Q: What are the two sequences?

A: The target is endoribonuclease YbeY from Riesia: MKVYLSNIYRVSPEFIGFLNRKRFIKWIDRVLSYFSSEKEISIYIASLEEMRTLNRLYRGRDYPTNVLSFSSNDMRGFNFSFLGDLIICHEILKKEAKNQRKSIDSHWAHIIIHGCLHLLGIHHQNEIDLKKMESMEIKILKRLGYPNPFY

The starting minibinder is: DDSSYAKRRLKELLDALIEAVKKGNKIDLKQVKVYFYIILLRNKDASVEDEIKDALEEFRKQASDDEKEKIIAEVADVFYEALEIRKKQ

Backbone model:
């Protein structure tokens, strides 16, 4: 399993040590081994402006969001070595963690796991799928030592 | 390595587009534009930009009919749109 990680410096100064390449690999490996997947994943840590641009291009919304998932399976009939791309805005995750009274590392872990499940084709397009996805997130986070993110 | 990522993602995207054109499958140009933008965002080196241009031109030269050539030109158009958006950032 291989992880391509861009702009890690965007999280460094204030969240020392916990948000590093080793952490991202550990979180992603837990999700992928849960599904016996050996595909590669790309993580891009976006600025607010970059995320706003991507959200506009992809979803038609001219404001930034916390995470966008770009699955390789969107190109039908092709078996890619890449699972896909996660674009994540640290500034928004910081605000969300503060507002929800979560540690930044637990919130990052949740967003990575959530994004990976989306790339694996697990979606919450109805109430049943939402409950299944949330249950998986809780299980994986618990194995990593993180609390239930939905309390 | 971002450069290694860009080359691999570009190859995967172009291979997928070639197969879609050959099979007559619909191409979602909005999503293609997003993928080009992601590749350009992760690799701001002008050599990656030039590699995309060269690959699209070679893809156009290999088109077997006018309809395929038109579709490939539309893909090139959305690349240049994505490039312009990146440059304004």
């Amino acid at each position: 399993m291989k992880v391509y990680l861009s702009n890690i410096y965007r999280v460094s100064p204030e969240f020392i040590g916990f948000l590093n390449r080793k952490r991202f690999i550990k979180w992603i490996d837990r999700v992928l081994s849960y599904f016996s997947s050996e595909k590669e994943i790309s993580i891009y840590i976006a600025s607010l402006e970059e995320m706003r641009t991507l959200n506009r291009l992809y979803r038609g919304r001219d404001y930034p969001t916390n995470v966008l998932s770009f699955s390789s399976n969107d190109m039908r009939g092709f078996n890619f070595s890449f699972l896909g791309d996660l674009i994540i805005c640290h500034e928004i995750l910081k605000k969300e963690a503060k507002n929800q009274r979560k540690s930044i590392d637990s919130h990052w872990a949740h967003i990575i796991i959530h994004g990976c499940l989306h790339l694996l084709g697990i979606h919450h397009q109805n109430e049943i799928d939402l409950k299944k996805m949330e249950s998986m997130e809780i299980k994986i986070l618990k194995r990593l030592g993180y609390p239930n993110p939905f309390y | 390595d971002d450069s290694s990522y860009a080359k691999r993602r570009l190859k995967e995207l172009l291979d997928a587009l070639i197969e879609a054109v050959k099979k007559g499958n619909k191409i979602d140009l909005k999503q293609v534009k997003v993928y080009f933008y992601i590749i350009l965002l992760r690799n701001k080196d002008a050599s990656v930009e030039d590699e995309i241009k060269d690959a699209l031109e070679e893809f156009r030269k290999q088109a077997s009919d006018d309809e395929k050539e038109k579709i490939i030109a539309e893909v090139a158009d959305v690349f240049y749109e994505a490039l312009e958006i990146r440059k304004k950032q």

Q: Where does the binder sit?

A: Its first helix lies along the target's F78–F82 loop and strand residues Y4 and S42. Its second covers target Y44, F70 and a helix running from E50 to Y58. Every structure and change in binding here is predicted, not measured.

Q: Binder L13, in helix 1, grazes target M75, while S47, in helix 3, has no steady contact. Is L13F+S47K a gain-of-affinity change?

A: Yes, predicted affinity improves, so this candidate becomes the parent. F13 brushes target M75 and F80, and K47 stays clear. Some hydrogen bonds disappear elsewhere, so the contacts don't readily explain the gain.

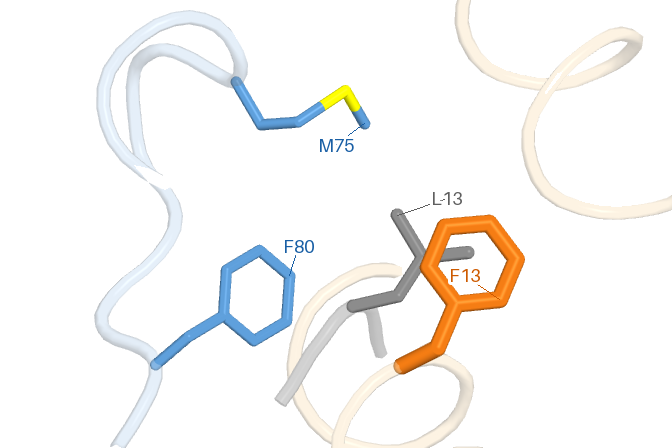
L13F beside target M75 and F80, with the old side chain gray, the new one orange and target residues blue. In every panel, a dashed line is a polar contact in that particular model; a bond that most other predictions lack is treated as absent in the text.

Q: Binder A16 rests on target F78 and F80, and loop residue N25 skims target G77. Tell me whether A16E+N25Y affects binding.

A: It seems to: modelled binding improves, and both mutations are kept. E16 adds a hydrogen bond to the target's N79 backbone, Y25 settles against G77, and binder F13 reaches target F78. Larger side chains probably grip this loop more fully.

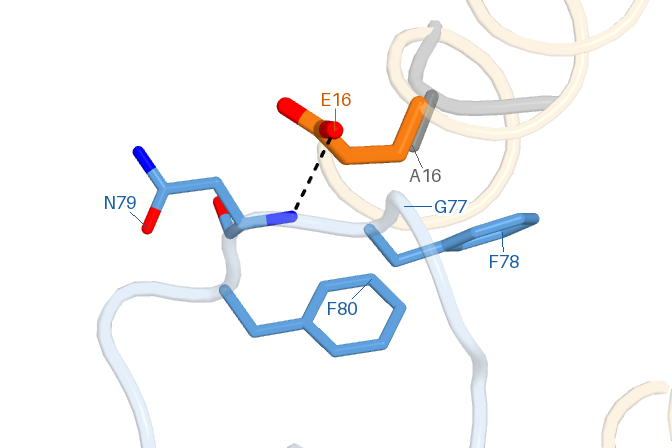
A16E beside target G77, F78, N79 and F80.

Q: Binder R42, in helix 2, hydrogen-bonds to target S6 and S42 and leans on Y44. With E16 holding the loop, what is your verdict on E16T+R42T?

A: A predicted hindrance, so the parent stands. T16 retains only target F78, and T42 only Y44. Threonine looks too short for either residue's hydrogen bonds, though the two effects aren't separated.

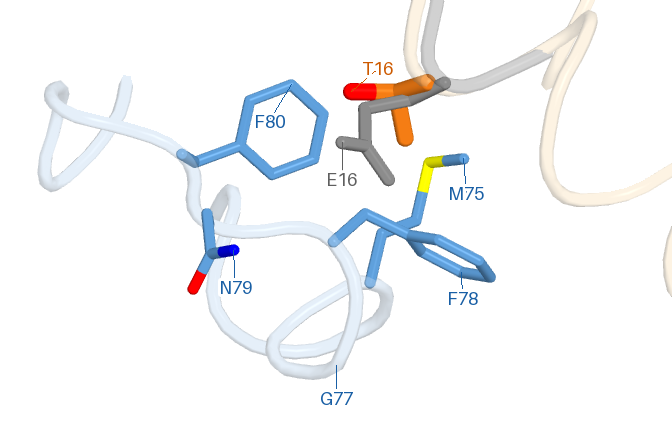
E16T beside target F78, N79 and F80.

Q: Binder Y5 lies against target Y4 and S42, and Q31 against target M75. Does Y5S+Q31F gain affinity?

A: No, computed affinity is about unchanged, and the parent stays. S5 keeps target Y4 and hydrogen-bonds to E40, while F31 still meets M75. The new bond may offset the missing ring.

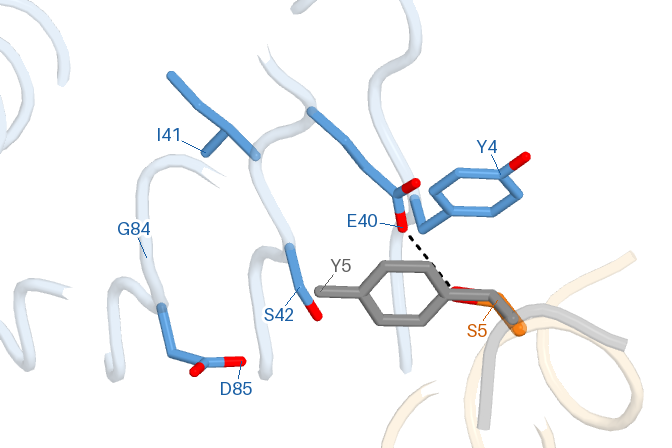
Y5S beside target Y4, E40 and S42.

Q: Binder D2 just brushes target Y4 and L5, and R42 still bonds to the two target serines. Does D2N+R42V affect binding?

A: It doesn't appear to in the prediction, so neither is kept. V42 loses those bonds but stays on target Y44, and N2 bonds to the target's L5 backbone. Either the arginine's bonds matter little or N2 compensates.

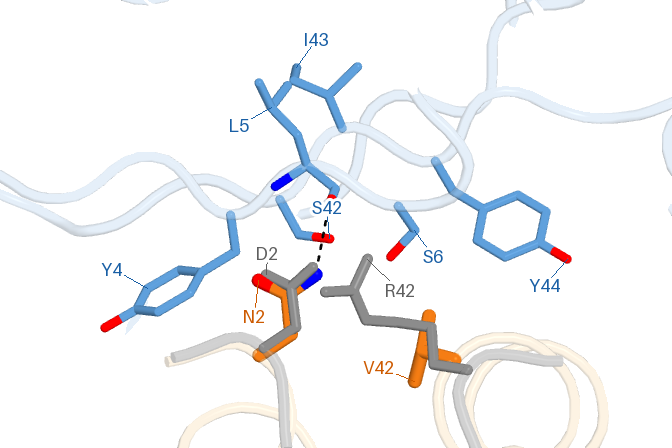
R42V and D2N beside target L5, S6, S42 and Y44.

Q: Binder K33 touches target L57, L41 covers target Y44 and E50, and terminal Q89 meets target E49 and hydrogen-bonds to T53. Is K33I+L41T+Q89K a help, a hindrance or neither?

A: A large predicted hindrance, and it is dropped. I33 only grazes target L57, T41 hardly reaches Y44, and K89 has no steady partner. Loosening three contacts together probably explains the size of the loss.

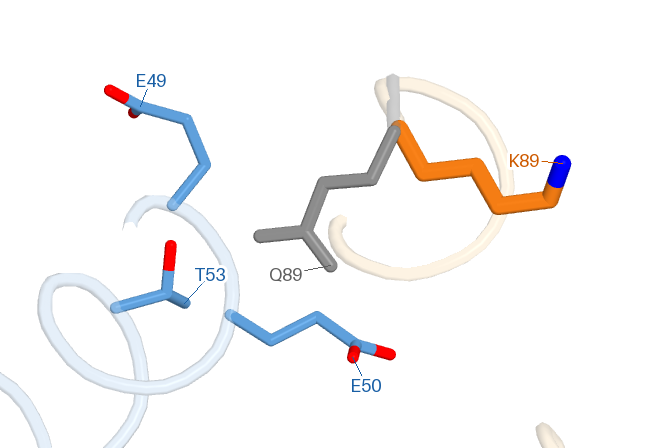
Q89K beside target E49, E50 and T53.

Q: Starting from those same L41 and Q89 contacts, is L41I+Q89F a gain in affinity?

A: No, expected affinity falls, and the parent remains. I41 keeps target Y44 but loses E50. F89 lies against target E49 and T53, but its ring cannot replace the hydrogen bond. Either loss could be responsible.

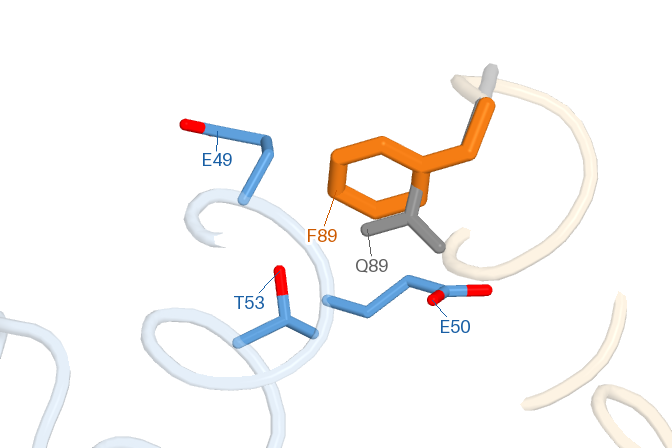
Q89F beside target E49, E50 and T53.

Q: Binder Q31 touches target M75, V34 sits among target L57, Y58 and F70, and D50, in helix 3, has no steady contact. Tell me whether Q31M+V34I+D50E affects binding.

A: It seems to: predicted binding improves, making this the parent. M31 spans target Y58, F70 and M75, I34 keeps valine's partners with an extra carbon, and binder E50 stays clear. Better filling of this hydrophobic patch is the likely reason, though no mutation is isolated.

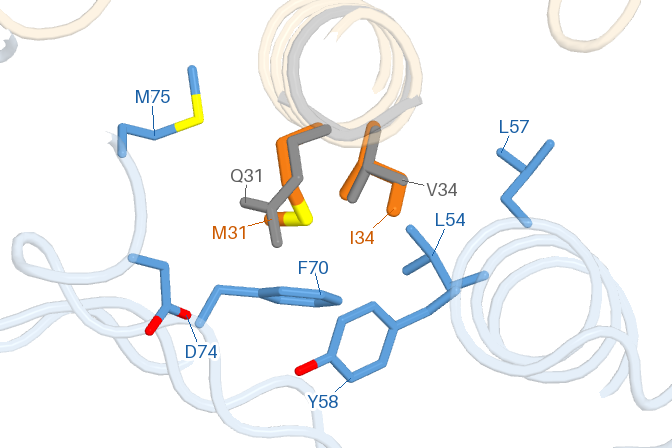
V34I and Q31M beside target L57, Y58, F70 and M75.

Q: Binder E16 bonds to target N79, Y25 rests on target R76 and G77, and K30 bonds to the target's Y58 backbone. Your verdict on E16D+Y25F+K30V?

A: A hindrance as modelled, so none carries forward. D16 trades its loop contacts for a salt bridge with target R76, F25 loses touch, and V30 merely skims L57. The bridge apparently cannot repay the lost backbone bonds and packing.

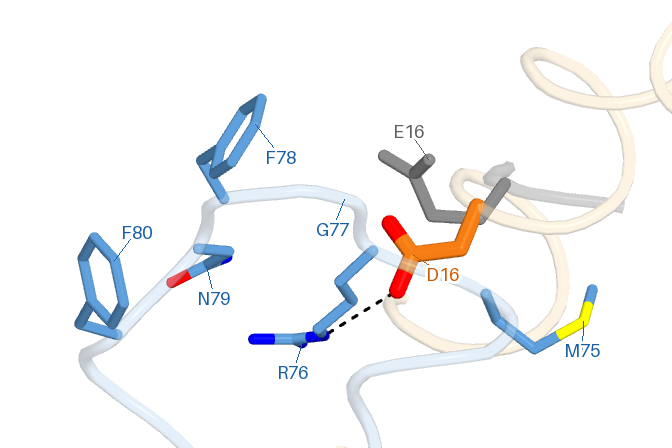
E16D beside target R76, F78, N79 and F80.

Q: Binder D2 grazes target Y4, and Y35, in helix 2, lies on target M75. Does D2F+Y35V raise affinity?

A: No, predicted affinity drops sharply, and the parent stands. Neither new residue holds a contact, and binder E12 loses its bonds to target S81. Tyrosine's bulk may help position the target loop.

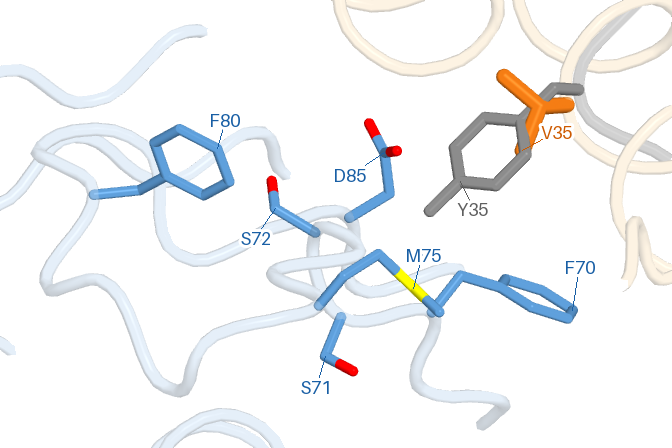
Y35V beside target F70, M75 and F80.

Q: Binder D2 is near target Y4, E16 on the F78–F80 stretch, and L41 on target Y44 and E50. Does D2V+E16R+L41Y affect binding?

A: It seems to: predicted binding is far weaker, and the candidate is discarded. No reliable bound arrangement emerges, so contacts can't explain it. Charge reversal at 16 or crowding at 41 are only guesses.

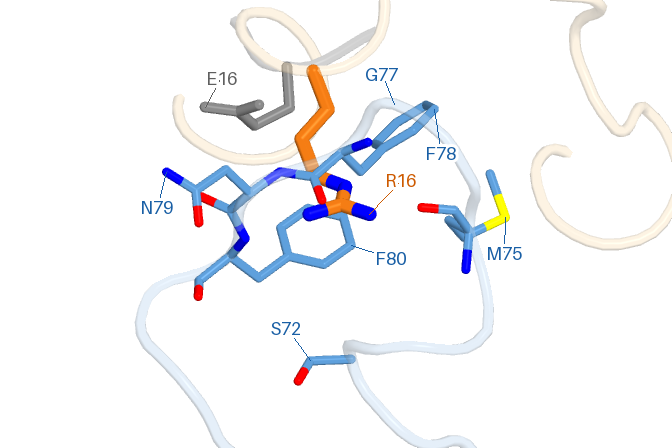
E16R beside target F78, N79 and F80, with the candidate laid onto the parent's pose.

Q: Binder E12 lies along target F80 to F82, hydrogen-bonding to S81's backbone and side chain. I85, in helix 4, skims target T53 and L57. Does E12D+I85V help or hinder?

A: It is predicted to hinder, so the parent stays. D12 keeps both bonds but packs only against target F80, and V85 just brushes T53. Glutamate's extra carbon may matter for packing.

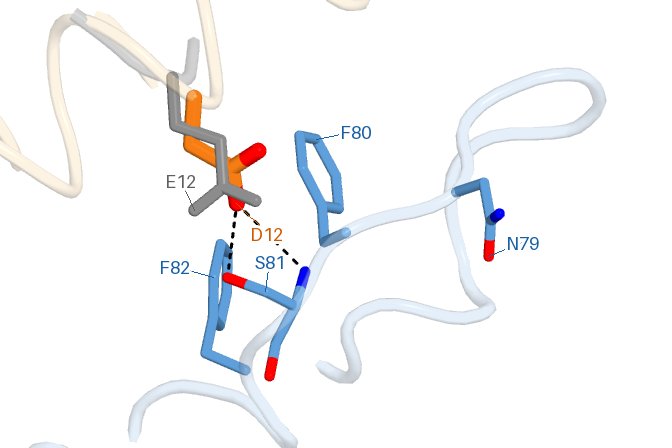
E12D beside target F80, S81 and F82.

Q: Binder E12 and E16 bond to target S81 and N79, and A20 touches target F78. Is E12Y+E16Q+A20E a gain in affinity?

A: No, it lowers computed affinity and is set aside. Y12 shifts to target F78 and N79, Q16 keeps only F78, and E20 pairs with R76. The salt bridge probably fails to replace the glutamates' hydrogen bonds.

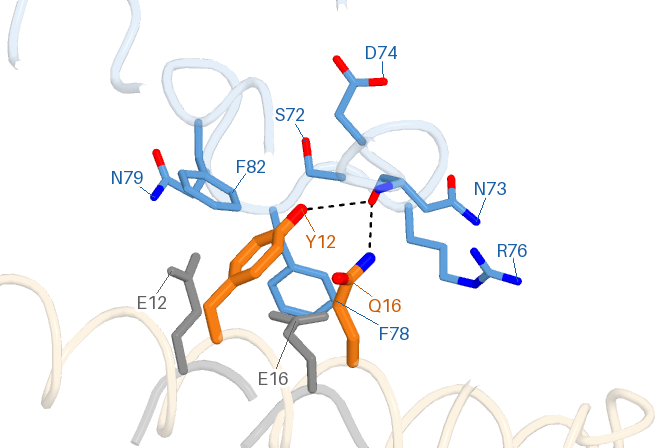
E12Y and E16Q beside target F78, N79 and F82.

Q: Binder A20 touches target F78, K30 the Y58 backbone, and Y35 target M75. Tell me whether A20L+K30Q+Y35Q affects binding.

A: It seems to: modelled binding weakens, leaving the parent in place. L20 moves to target M75, Q30 bonds to the L57 backbone, and Q35 only grazes F70 and D85. Binder R9 and E12 lose contacts too, suggesting a disturbed fit along helix 1.

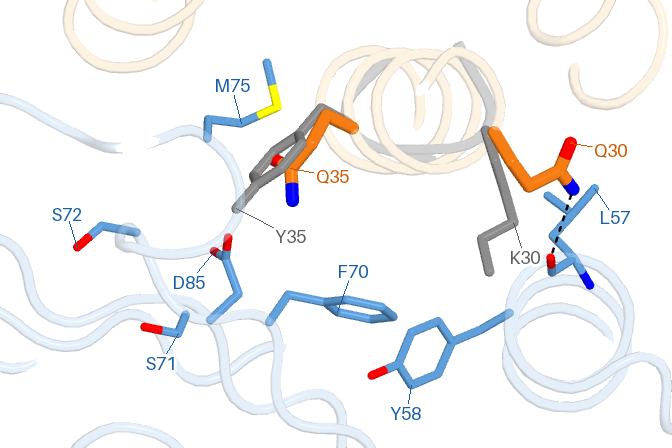
Y35Q and K30Q beside target L57, Y58, F70, M75 and D85.

Q: Binder R9 leans on target F82 and forms a salt bridge with D85, while L17 touches target F78. Your verdict on R9I+L17W?

A: A large predicted hindrance, and it is rejected. I9 keeps target F82 but has no charge for D85, W17 meets M75 instead of F78, and binder E12 lets go of target S81. Both the missing charge and tryptophan's bulk could contribute.

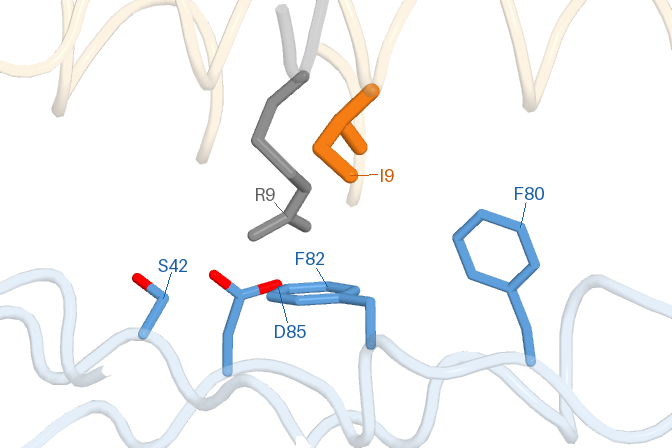
R9I beside target F82 and D85.

Q: Binder Y5 rests on target Y4 and S42, L17 on F78, and Y35 on M75. Does Y5R+L17A+Y35M gain affinity?

A: No, predicted affinity declines, and the parent stands. R5 keeps target Y4 and forms a salt bridge with E40, A17 still touches F78, and M35 has no steady contact. Losing Y35 is a plausible cause, since every candidate replacing it fares worse, though always alongside other mutations.

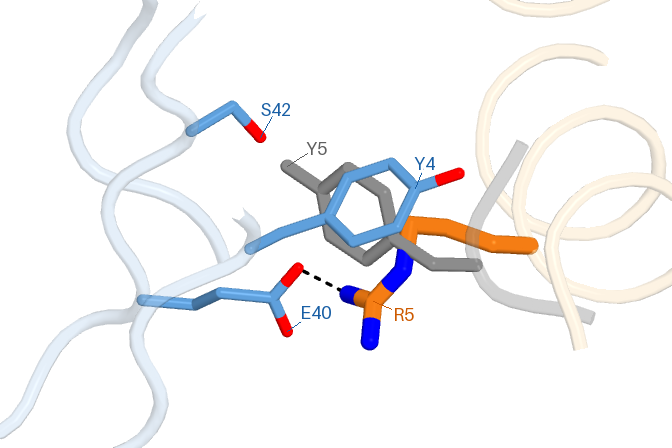
Y5R beside target Y4, E40 and S42.

Q: Which design is best overall?

A: The one carrying L13F+A16E+N25Y+Q31M+V34I+S47K+D50E, predicted to bind far better than the start, with a confidently modelled interface: DDSSYAKRRLKEFLDELIEAVKKGYKIDLKMVKIYFYIILLRNKDAKVEEEIKDALEEFRKQASDDEKEKIIAEVADVFYEALEIRKKQ

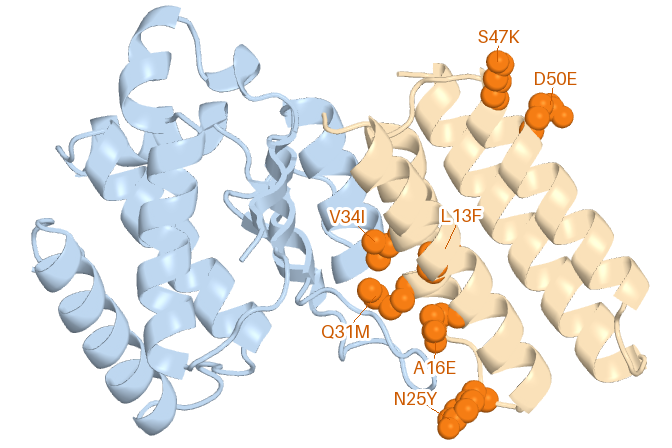
The final complex, with the target pale blue, the binder pale orange and side chains differing from the start as orange spheres.

Q: What does this target want from a binder?

A: Along the target's loop, the predictions favor glutamates at binder 12 and 16, long enough to pack while bonding to target S81 and N79. They favor aromatics at 13, 25 and 35, and arginine at 9 facing target D85. Hydrophobic M31 and I34 suit the target's L57, Y58 and F70 patch, with leucine at 41 over target Y44 and glutamine at 89 bonding to T53. Binder positions 5 and 42 look more tolerant.

The predictions disfavor shortening those glutamates, trading backbone bonds for a salt bridge to target R76, replacing binder Y35 or L41, and adding bulk at 17 or 20. Because the mutations come in groups, each single-position preference remains an inference.